# A nanobody against the helical face of an NAD-binding protein

A tryptophan sits on a helix near the end of the target, an NAD-binding protein from Alphaproteobacteria (the sequence may be a single domain of it). Together with neighboring helices bearing arginines and lysines, it formed the site for a 116-residue nanobody. All structures and binding effects here were model predictions, and experiments might show something different.

Target: MGQMVKVINNLMSVTALSIASEALVLATKAGLDPDILIEIVNSGSGSSNATMTKIPKFVLTRSFDFGFSIGLSAKDIRLCLEESDALGVPMIVGGAVRQLLTVAKSDLGADADLTEIIKPIEDWAGVTVAGGKARG

Starting nanobody: EVQLVESGGGLVQAGGSLRLFCAASGFTNGNQLSAWLRQAPGKRREWVALILDGGLTVYADSVKDRFTISRDNAKNTVSLQMNSLKPEDTAIYFCARETEDDELLWGQGTQVTVSS

Predicted structure:
Amino acid sequence: MGQMVKVINNLMSVTALSIASEALVLATKAGLDPDILIEIVNSGSGSSNATMTKIPKFVLTRSFDFGFSIGLSAKDIRLCLEESDALGVPMIVGGAVRQLLTVAKSDLGADADLTEIIKPIEDWAGVTVAGGKARG
Amino acid sequence: EVQLVESGGGLVQAGGSLRLFCAASGFTNGNQLSAWLRQAPGKRREWVALILDGGLTVYADSVKDRFTISRDNAKNTVSLQMNSLKPEDTAIYFCARETEDDELLWGQGTQVTVSS
Repeated sequence: MGQMVKVINNLMSVTALSIASEALVLATKAGLDPDILIEIVNSGSGSSNATMTKIPKFVLTRSFDFGFSIGLSAKDIRLCLEESDALGVPMIVGGAVRQLLTVAKSDLGADADLTEIIKPIEDWAGVTVAGGKARG
Repeated sequence: EVQLVESGGGLVQAGGSLRLFCAASGFTNGNQLSAWLRQAPGKRREWVALILDGGLTVYADSVKDRFTISRDNAKNTVSLQMNSLKPEDTAIYFCARETEDDELLWGQGTQVTVSS
């Protein structure tokens, strides 16, 4: 039971990071300033732990030193989805996140920082998401 | 025991078309993440196209609207239709498929050369 709470939490956390990463790539492709976007999102209903902490601290700075690996996240998500299947709970959103982690792990390696999952999305779109400090 | 075998590569003039095929054997799972990647000389391997379990497709910006990934689960094959080929598309093309361990396995590759 305690392990199940952990893997559910980690699924929710990485899902928030994943969608925020896609949103930032979209916004950058559209010519919006990602610093401004995150500021606005964080004052509204789109806010999450990812937009409040991981994105500004590790993604917009391009430091990518959050300290949790893609490989460990992929393991937790796999465990969560295996349990959801066993209990008959379909996970459409969770399934997509698992596949993004598979892509990121293959592209970057299992030891890469979890916050680097934006990089394959950036590559597909042909943009790089950076805050004003990292751009300078 | 599991294998991916690419075919369909070759030499083609700029503006031409090729269709790549990837035959999978030894896989027992149904819907799985499948992809095409490529590696040009002196460059990193890059994603070309993906097809997810639900059929959603993702394309690199450089190939969007020119390439189409397709999957036939009954035949256990994935294909890549490549139209309007450019010299920049010259590379070894690899197919990849997710294993039951959430790893991507890929094949030996097939050479595509686009001459100007």

Residues were numbered sequentially along each chain, not by an antibody scheme. Each step changed two binder residues in the template, the best design up to then, and was compared with it.

In the starting pose, the binder's framework and CDR2 lay against target Trp124. CDR3, rich in acidic residues, faced target Arg78, Arg98 and Lys105.

## CDR1 and the tip of CDR3

Step 1 combined Leu33Asp in CDR1 with Asp101Tyr in CDR3, and the variant was far less likely to bind, by the model. Binder Leu33 had rested on target Thr102, while binder Asp101 had held target Arg78 through a salt bridge and a backbone hydrogen bond. No reliable pose emerged for the variant. Placing a charge at a nonpolar contact and removing one from an ion pair were both plausible causes. The starting design remained the template.

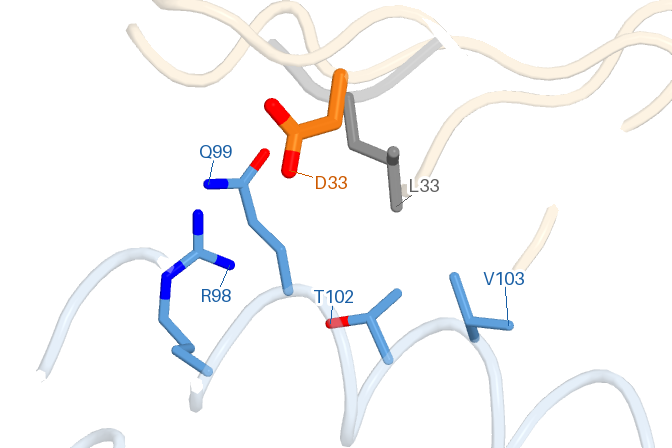
Leu33Asp laid onto the template's pose near target Arg98, Gln99, Thr102 and Val103, with the old side chain gray, the new one orange and target residues blue. The close-ups each come from a single predicted structure, whose polar contacts are dashed; some don't hold up in repeat predictions, and the text doesn't count them.

Step 2, Gln32His in CDR1 with Asp102Trp in CDR3, was predicted to bind more tightly. Binder Asp102 had formed a salt bridge with target Arg98 and a backbone hydrogen bond with target Lys105. The tryptophan instead lay against target Arg78, Leu81 and Arg98, a reasonable setting for an indole, since arginines offer flat charged groups and aliphatic stems. Binder position 32 had no lasting contact before or after, so position 102 seemed the likelier source of the gain, though it was not tested alone. Both changes entered the template.

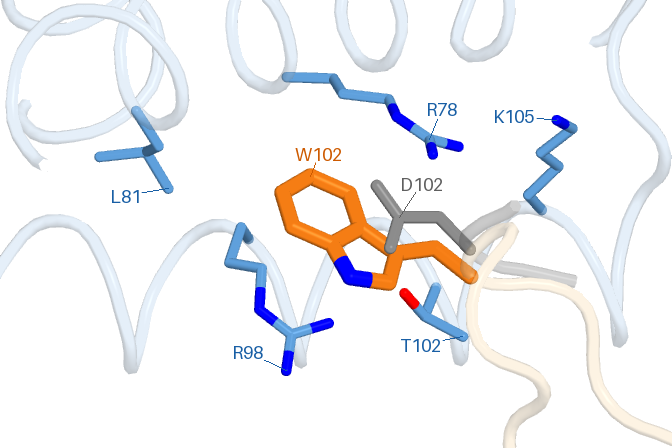
Asp102Trp with target Arg78, Leu81, Arg98, Thr102 and Lys105.

## CDR2 and the flanking loops

Step 3 made Leu52Phe and Gly54Asn, both in CDR2, and scored above the template. Binder Leu52 had touched target Gln99, and the phenylalanine extended that contact to target Val103. Binder position 54 stayed clear of the target. Nearby, binder Asp53 gave up its salt bridge to target Arg98 and its hydrogen bond to target Gln99, while binder Glu98 gained a hydrogen bond to that glutamine. Broader nonpolar coverage may have helped, though Asn54 could also have altered the loop. Both were carried forward.

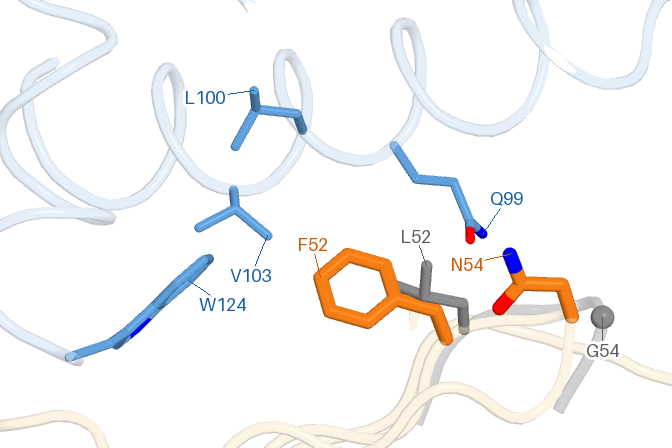
Leu52Phe and Gly54Asn with target Gln99, Leu100, Val103 and Trp124.

In step 4, Asn29Ser in CDR1 and Glu100Gln in CDR3 were predicted to be tolerated, with no clear gain or loss. Binder position 29 made no stable contact, and position 100 only grazed target Arg78 as either acid or amide. The charge there seemed to contribute little. The template was unchanged.

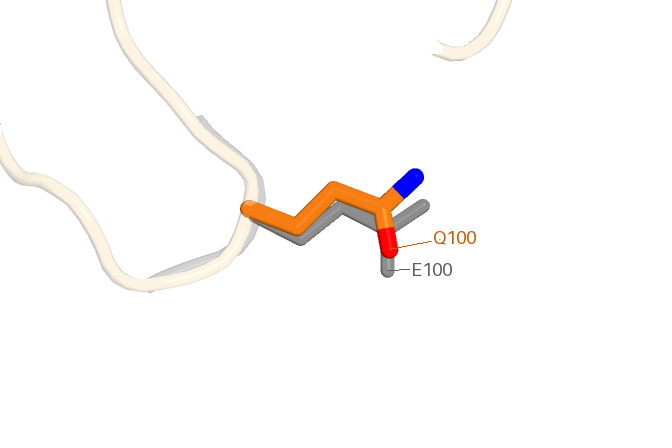
Glu100Gln, with no target residue close enough to be drawn.

Step 5 paired Leu50Gly with Tyr59Ser in CDR2 and scored about level with the template. Binder Leu50 had nestled against target Val103 and Trp124, and glycine lost that packing. Binder Ser59 brushed target Asp123 as well as the Trp124 that the tyrosine had skimmed. Binder Asp53 recovered its bonds to target Arg98 and Gln99, and binder Asp61 traded its salt bridge with target Lys29 for a backbone hydrogen bond with target Asp123. These adjustments may have offset the missing leucine. Neither change was kept.

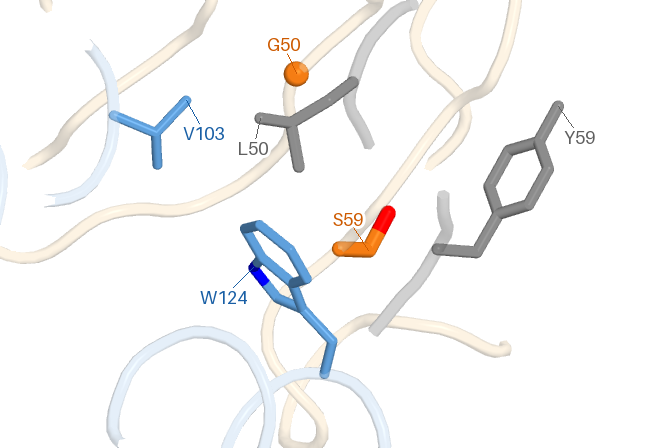
Leu50Gly and Tyr59Ser with target Val103 and Trp124.

With Phe52Gln in CDR2 and Glu103Ser in CDR3, step 6 was predicted to bind more weakly. Binder Gln52 still met target Gln99 but no longer covered target Val103, and binder Ser103 could not replace the glutamate's salt bridge to target Lys105. The links from binder Glu98 to target Gln99 and from binder Asp101 to target Arg78 also suffered, losing a hydrogen bond and a salt bridge respectively. Binder Asp53 regained its bonds to target Arg98 and Gln99, apparently without making up the difference. The template stood.

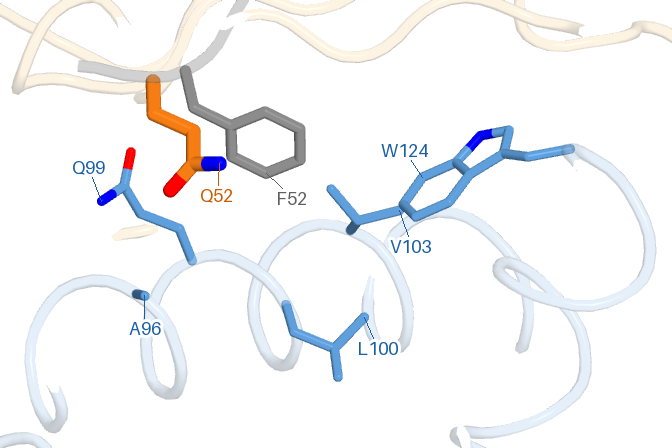
Phe52Gln with target Ala96, Gln99, Leu100, Val103 and Trp124.

## Around target Arg78 and Thr102

Step 7 introduced Leu33Val and Asp101Glu, and the model predicted worse binding. The shorter binder Val33 touched target Val103 instead of Thr102. The longer binder Glu101 kept the backbone hydrogen bond to target Arg78 but lost the salt bridge, suggesting that reach mattered as well as charge. Binder Asp53 and Glu98 also loosened their hold on target Gln99, and binder Leu104 left target Thr102. The pair was dropped.

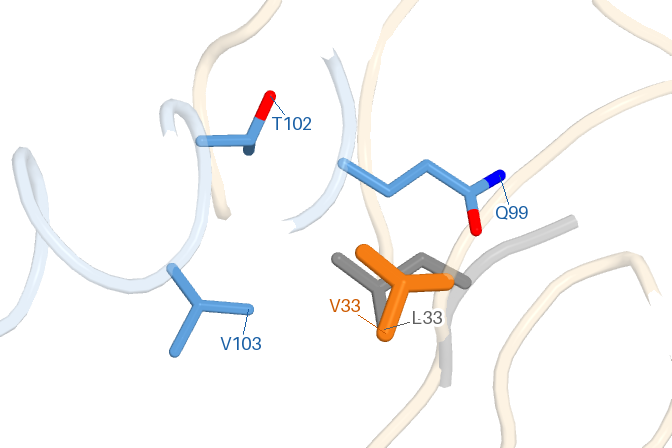
Leu33Val with target Gln99, Thr102 and Val103.

His32Arg and Glu100Trp, in step 8, scored below the template. Binder Arg32 found no steady partner, and binder Trp100 merely skirted target Arg78, as the glutamate had. Binder Asp53 gained a hydrogen bond to target Gln99, but binder Asp101 lost its salt bridge to target Arg78. A bulky neighbor may have disturbed that pairing, or the added positive charge may have suited this basic surface poorly. Neither change was adopted.

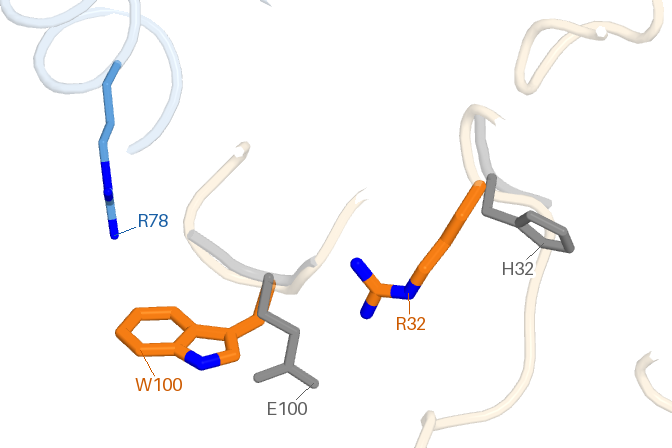
Glu100Trp and His32Arg, shown with target Arg78.

Step 9 put Glu98Leu and Glu103Pro into CDR3, a combination predicted to be severely damaging. Binder Glu98 had formed a salt bridge with target Arg98 and hydrogen bonds with target Gln99 and Thr102, while binder Glu103 had paired with target Lys105. The variant could not be placed with confidence. Neither new side chain could make such bonds, and proline may also have distorted the loop. The template was retained.

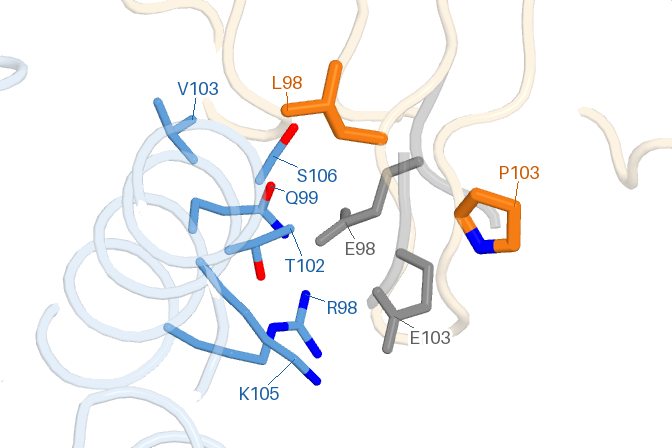
Glu98Leu and Glu103Pro with target Arg98, Gln99, Thr102, Val103, Lys105 and Ser106.

## Around target Val103 and Trp124

Step 10, Leu33Met with Leu50Phe, was predicted to bind much more weakly. Binder Met33 spread from target Thr102 onto Gln99 and Val103, and binder Phe50 kept the leucine's contacts with target Val103 and Trp124. However, binder framework residue Trp47 lost its packing on those same residues and gained a hydrogen bond to target Asp107. Binder Asp53 regained its bonds to target Arg98 and Gln99 as binder Glu98 lost its bond to the glutamine. The larger side chains had probably crowded Trp47 aside, and both were discarded.

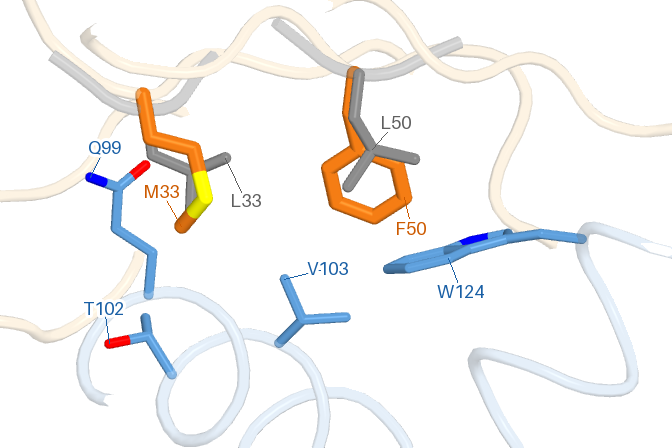
Leu33Met and Leu50Phe with target Gln99, Thr102, Val103 and Trp124.

For step 11, Leu50Ile came with Leu104Phe in CDR3, and the variant was less likely to bind, by the model. Binder Ile50 reached target Val103 but not Trp124, while binder Phe104 sat on target Thr102 and Ser106 as the leucine had. Binder Leu33 picked up target Gln99, but binder Trp47 slipped off target Val103. Also lost were the bonds from binder Asp61 to target Lys29 and from binder Glu98 to target Gln99. Altered shape at either position may have shifted the fit. The template stayed.

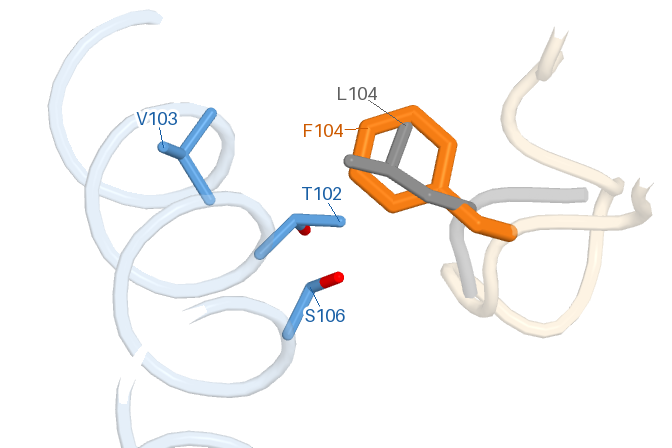
Leu104Phe with target Thr102, Val103 and Ser106.

Step 12 joined Asn29Ser to Tyr59Arg and was predicted to be advantageous. Binder Ser29 remained away from the target, and binder Arg59, like the tyrosine, only brushed target Trp124, so the contacts did not explain the gain. Asn29Ser had been part of a neutral pair in step 4, which pointed tentatively to the arginine. This variant became the template.

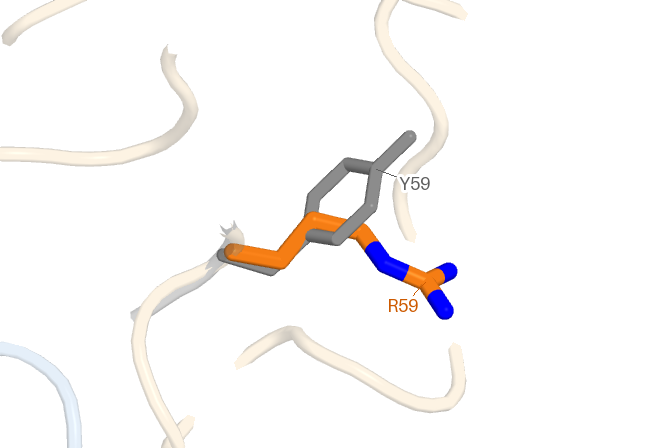
Tyr59Arg, with no target residue near enough to appear.

Step 13, Asn31Thr in CDR1 with Leu50Arg, scored far below the new template. Binder position 31 had no regular contact in either form. Binder Arg50 kept target Val103 and formed a salt bridge with target Asp107, but left target Trp124, which binder Phe52 now touched. Binder Trp47 came off target Val103, and binder Asp61 lost both its salt bridge to target Lys29 and its backbone hydrogen bond to target Trp124. The new ion pair seemed a poor exchange for those framework contacts, and the changes were set aside.

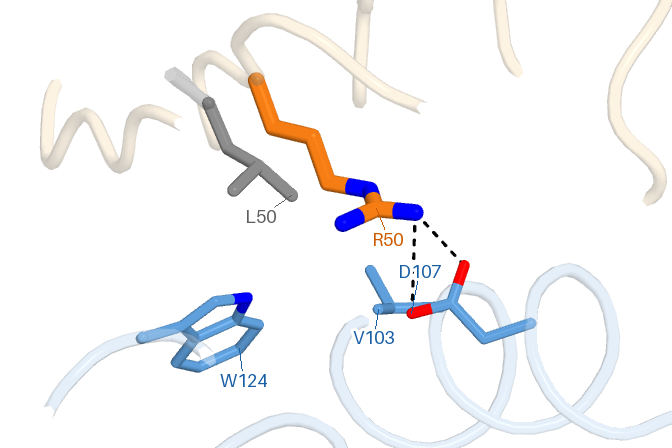
Leu50Arg with target Val103, Asp107 and Trp124.

## CDR3 and CDR2 across the site

Step 14 combined Glu100Gln with Trp102Asn and was predicted to bind about as tightly as the template. Binder position 100 went from a backbone hydrogen bond with target Arg78 to a glancing contact. Binder Asn102 kept target Arg98 but lost the indole's contacts with target Arg78 and Leu81. The large ring therefore looked dispensable, and the gain in step 2 may have owed something to removing the aspartate or to His32. The template kept Glu100 and Trp102.

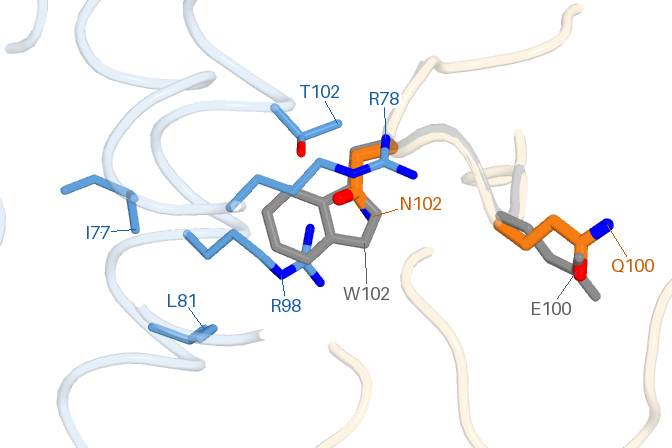
Trp102Asn and Glu100Gln with target Ile77, Arg78, Leu81, Arg98 and Thr102.

In step 15, Val58Met in CDR2 and Leu104His were predicted to bind far worse. Binder Val58 had leaned on target Trp124, and binder Leu104 on target Thr102 and Ser106. The model found no convincing pose afterward. A longer chain at the first position or a polar ring at the second could have spoiled the packing. Neither went forward.

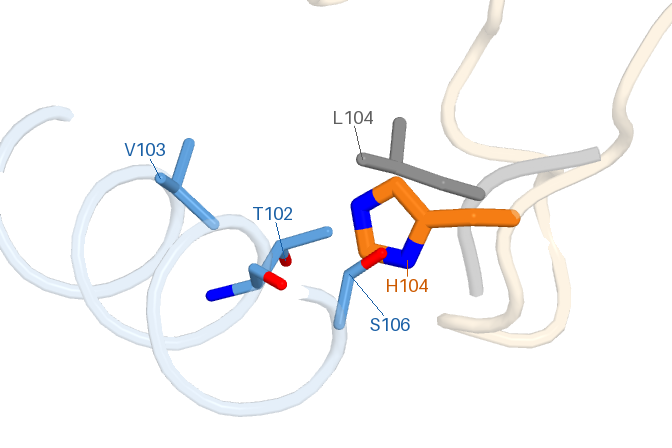
Leu104His laid onto the template's pose, with target Thr102, Val103 and Ser106.

Leu56Ile in CDR2 and Glu100Gln made up step 16, which scored much the same as the template. Binder position 56 stayed out of steady contact, and binder Gln100 preserved the backbone hydrogen bond to target Arg78, which needed no side-chain charge on the binder. The template did not change.

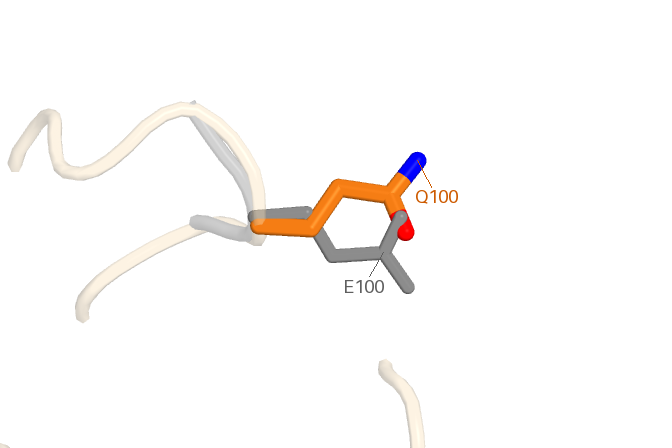
Glu100Gln, with no target residue within drawing range.

Step 17 made Asn31Ile and Leu50Ser, and the variant was much less likely to bind, by the model. Binder Asn31 had made no lasting contact, whereas binder Leu50 had covered target Val103 and Trp124. No dependable pose was obtained. Losing that packing was a possible cause, but glycine had been tolerated there alongside Tyr59Ser, so the serine's polarity or the change at position 31 may have mattered. Both were rejected.

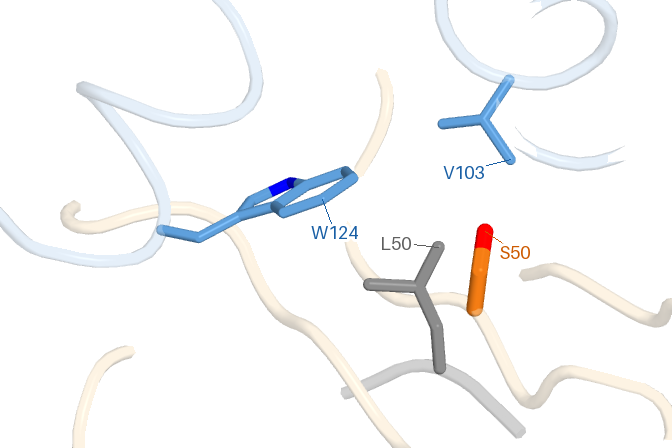
Leu50Ser with target Val103 and Trp124.

## The whole interface

The best design came from step 12 and carried Asn29Ser, Gln32His, Leu52Phe, Gly54Asn, Tyr59Arg and Asp102Trp. It was predicted to bind far better than the start, with moderate confidence in its interface.

Final nanobody: EVQLVESGGGLVQAGGSLRLFCAASGFTSGNHLSAWLRQAPGKRREWVALIFDNGLTVRADSVKDRFTISRDNAKNTVSLQMNSLKPEDTAIYFCARETEDWELLWGQGTQVTVSS

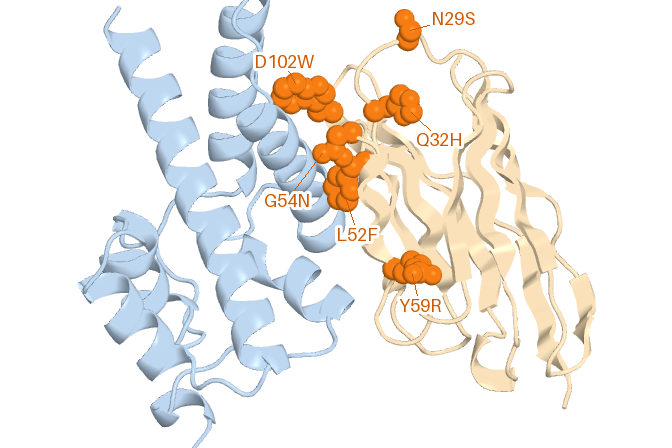
The final complex, with the target pale blue, the binder pale orange and the side chains that differ from the start as orange spheres.

Because changes came in pairs, preferences at single positions remained inferences. Over target Gln99, Thr102, Val103, Ser106 and Trp124, the predictions favored a closely fitted nonpolar surface of binder Leu33, Trp47, Leu50, Phe52, Val58 and Leu104. Binder Arg59, at its edge, was favored for reasons the contacts left unclear.

Around that surface, they favored well-placed acids: binder Asp61 for target Lys29, Glu98 for target Arg98, Asp101 for target Arg78 and Glu103 for target Lys105. Binder position 100 accepted glutamate or glutamine, and position 102 did well with uncharged tryptophan or asparagine.

The predictions argued against removing or lengthening the CDR3 acids that formed those salt bridges, against replacing binder Leu33 or Leu104, and against bulk or charge at binder position 50, where new contacts came with losses at the neighboring Trp47.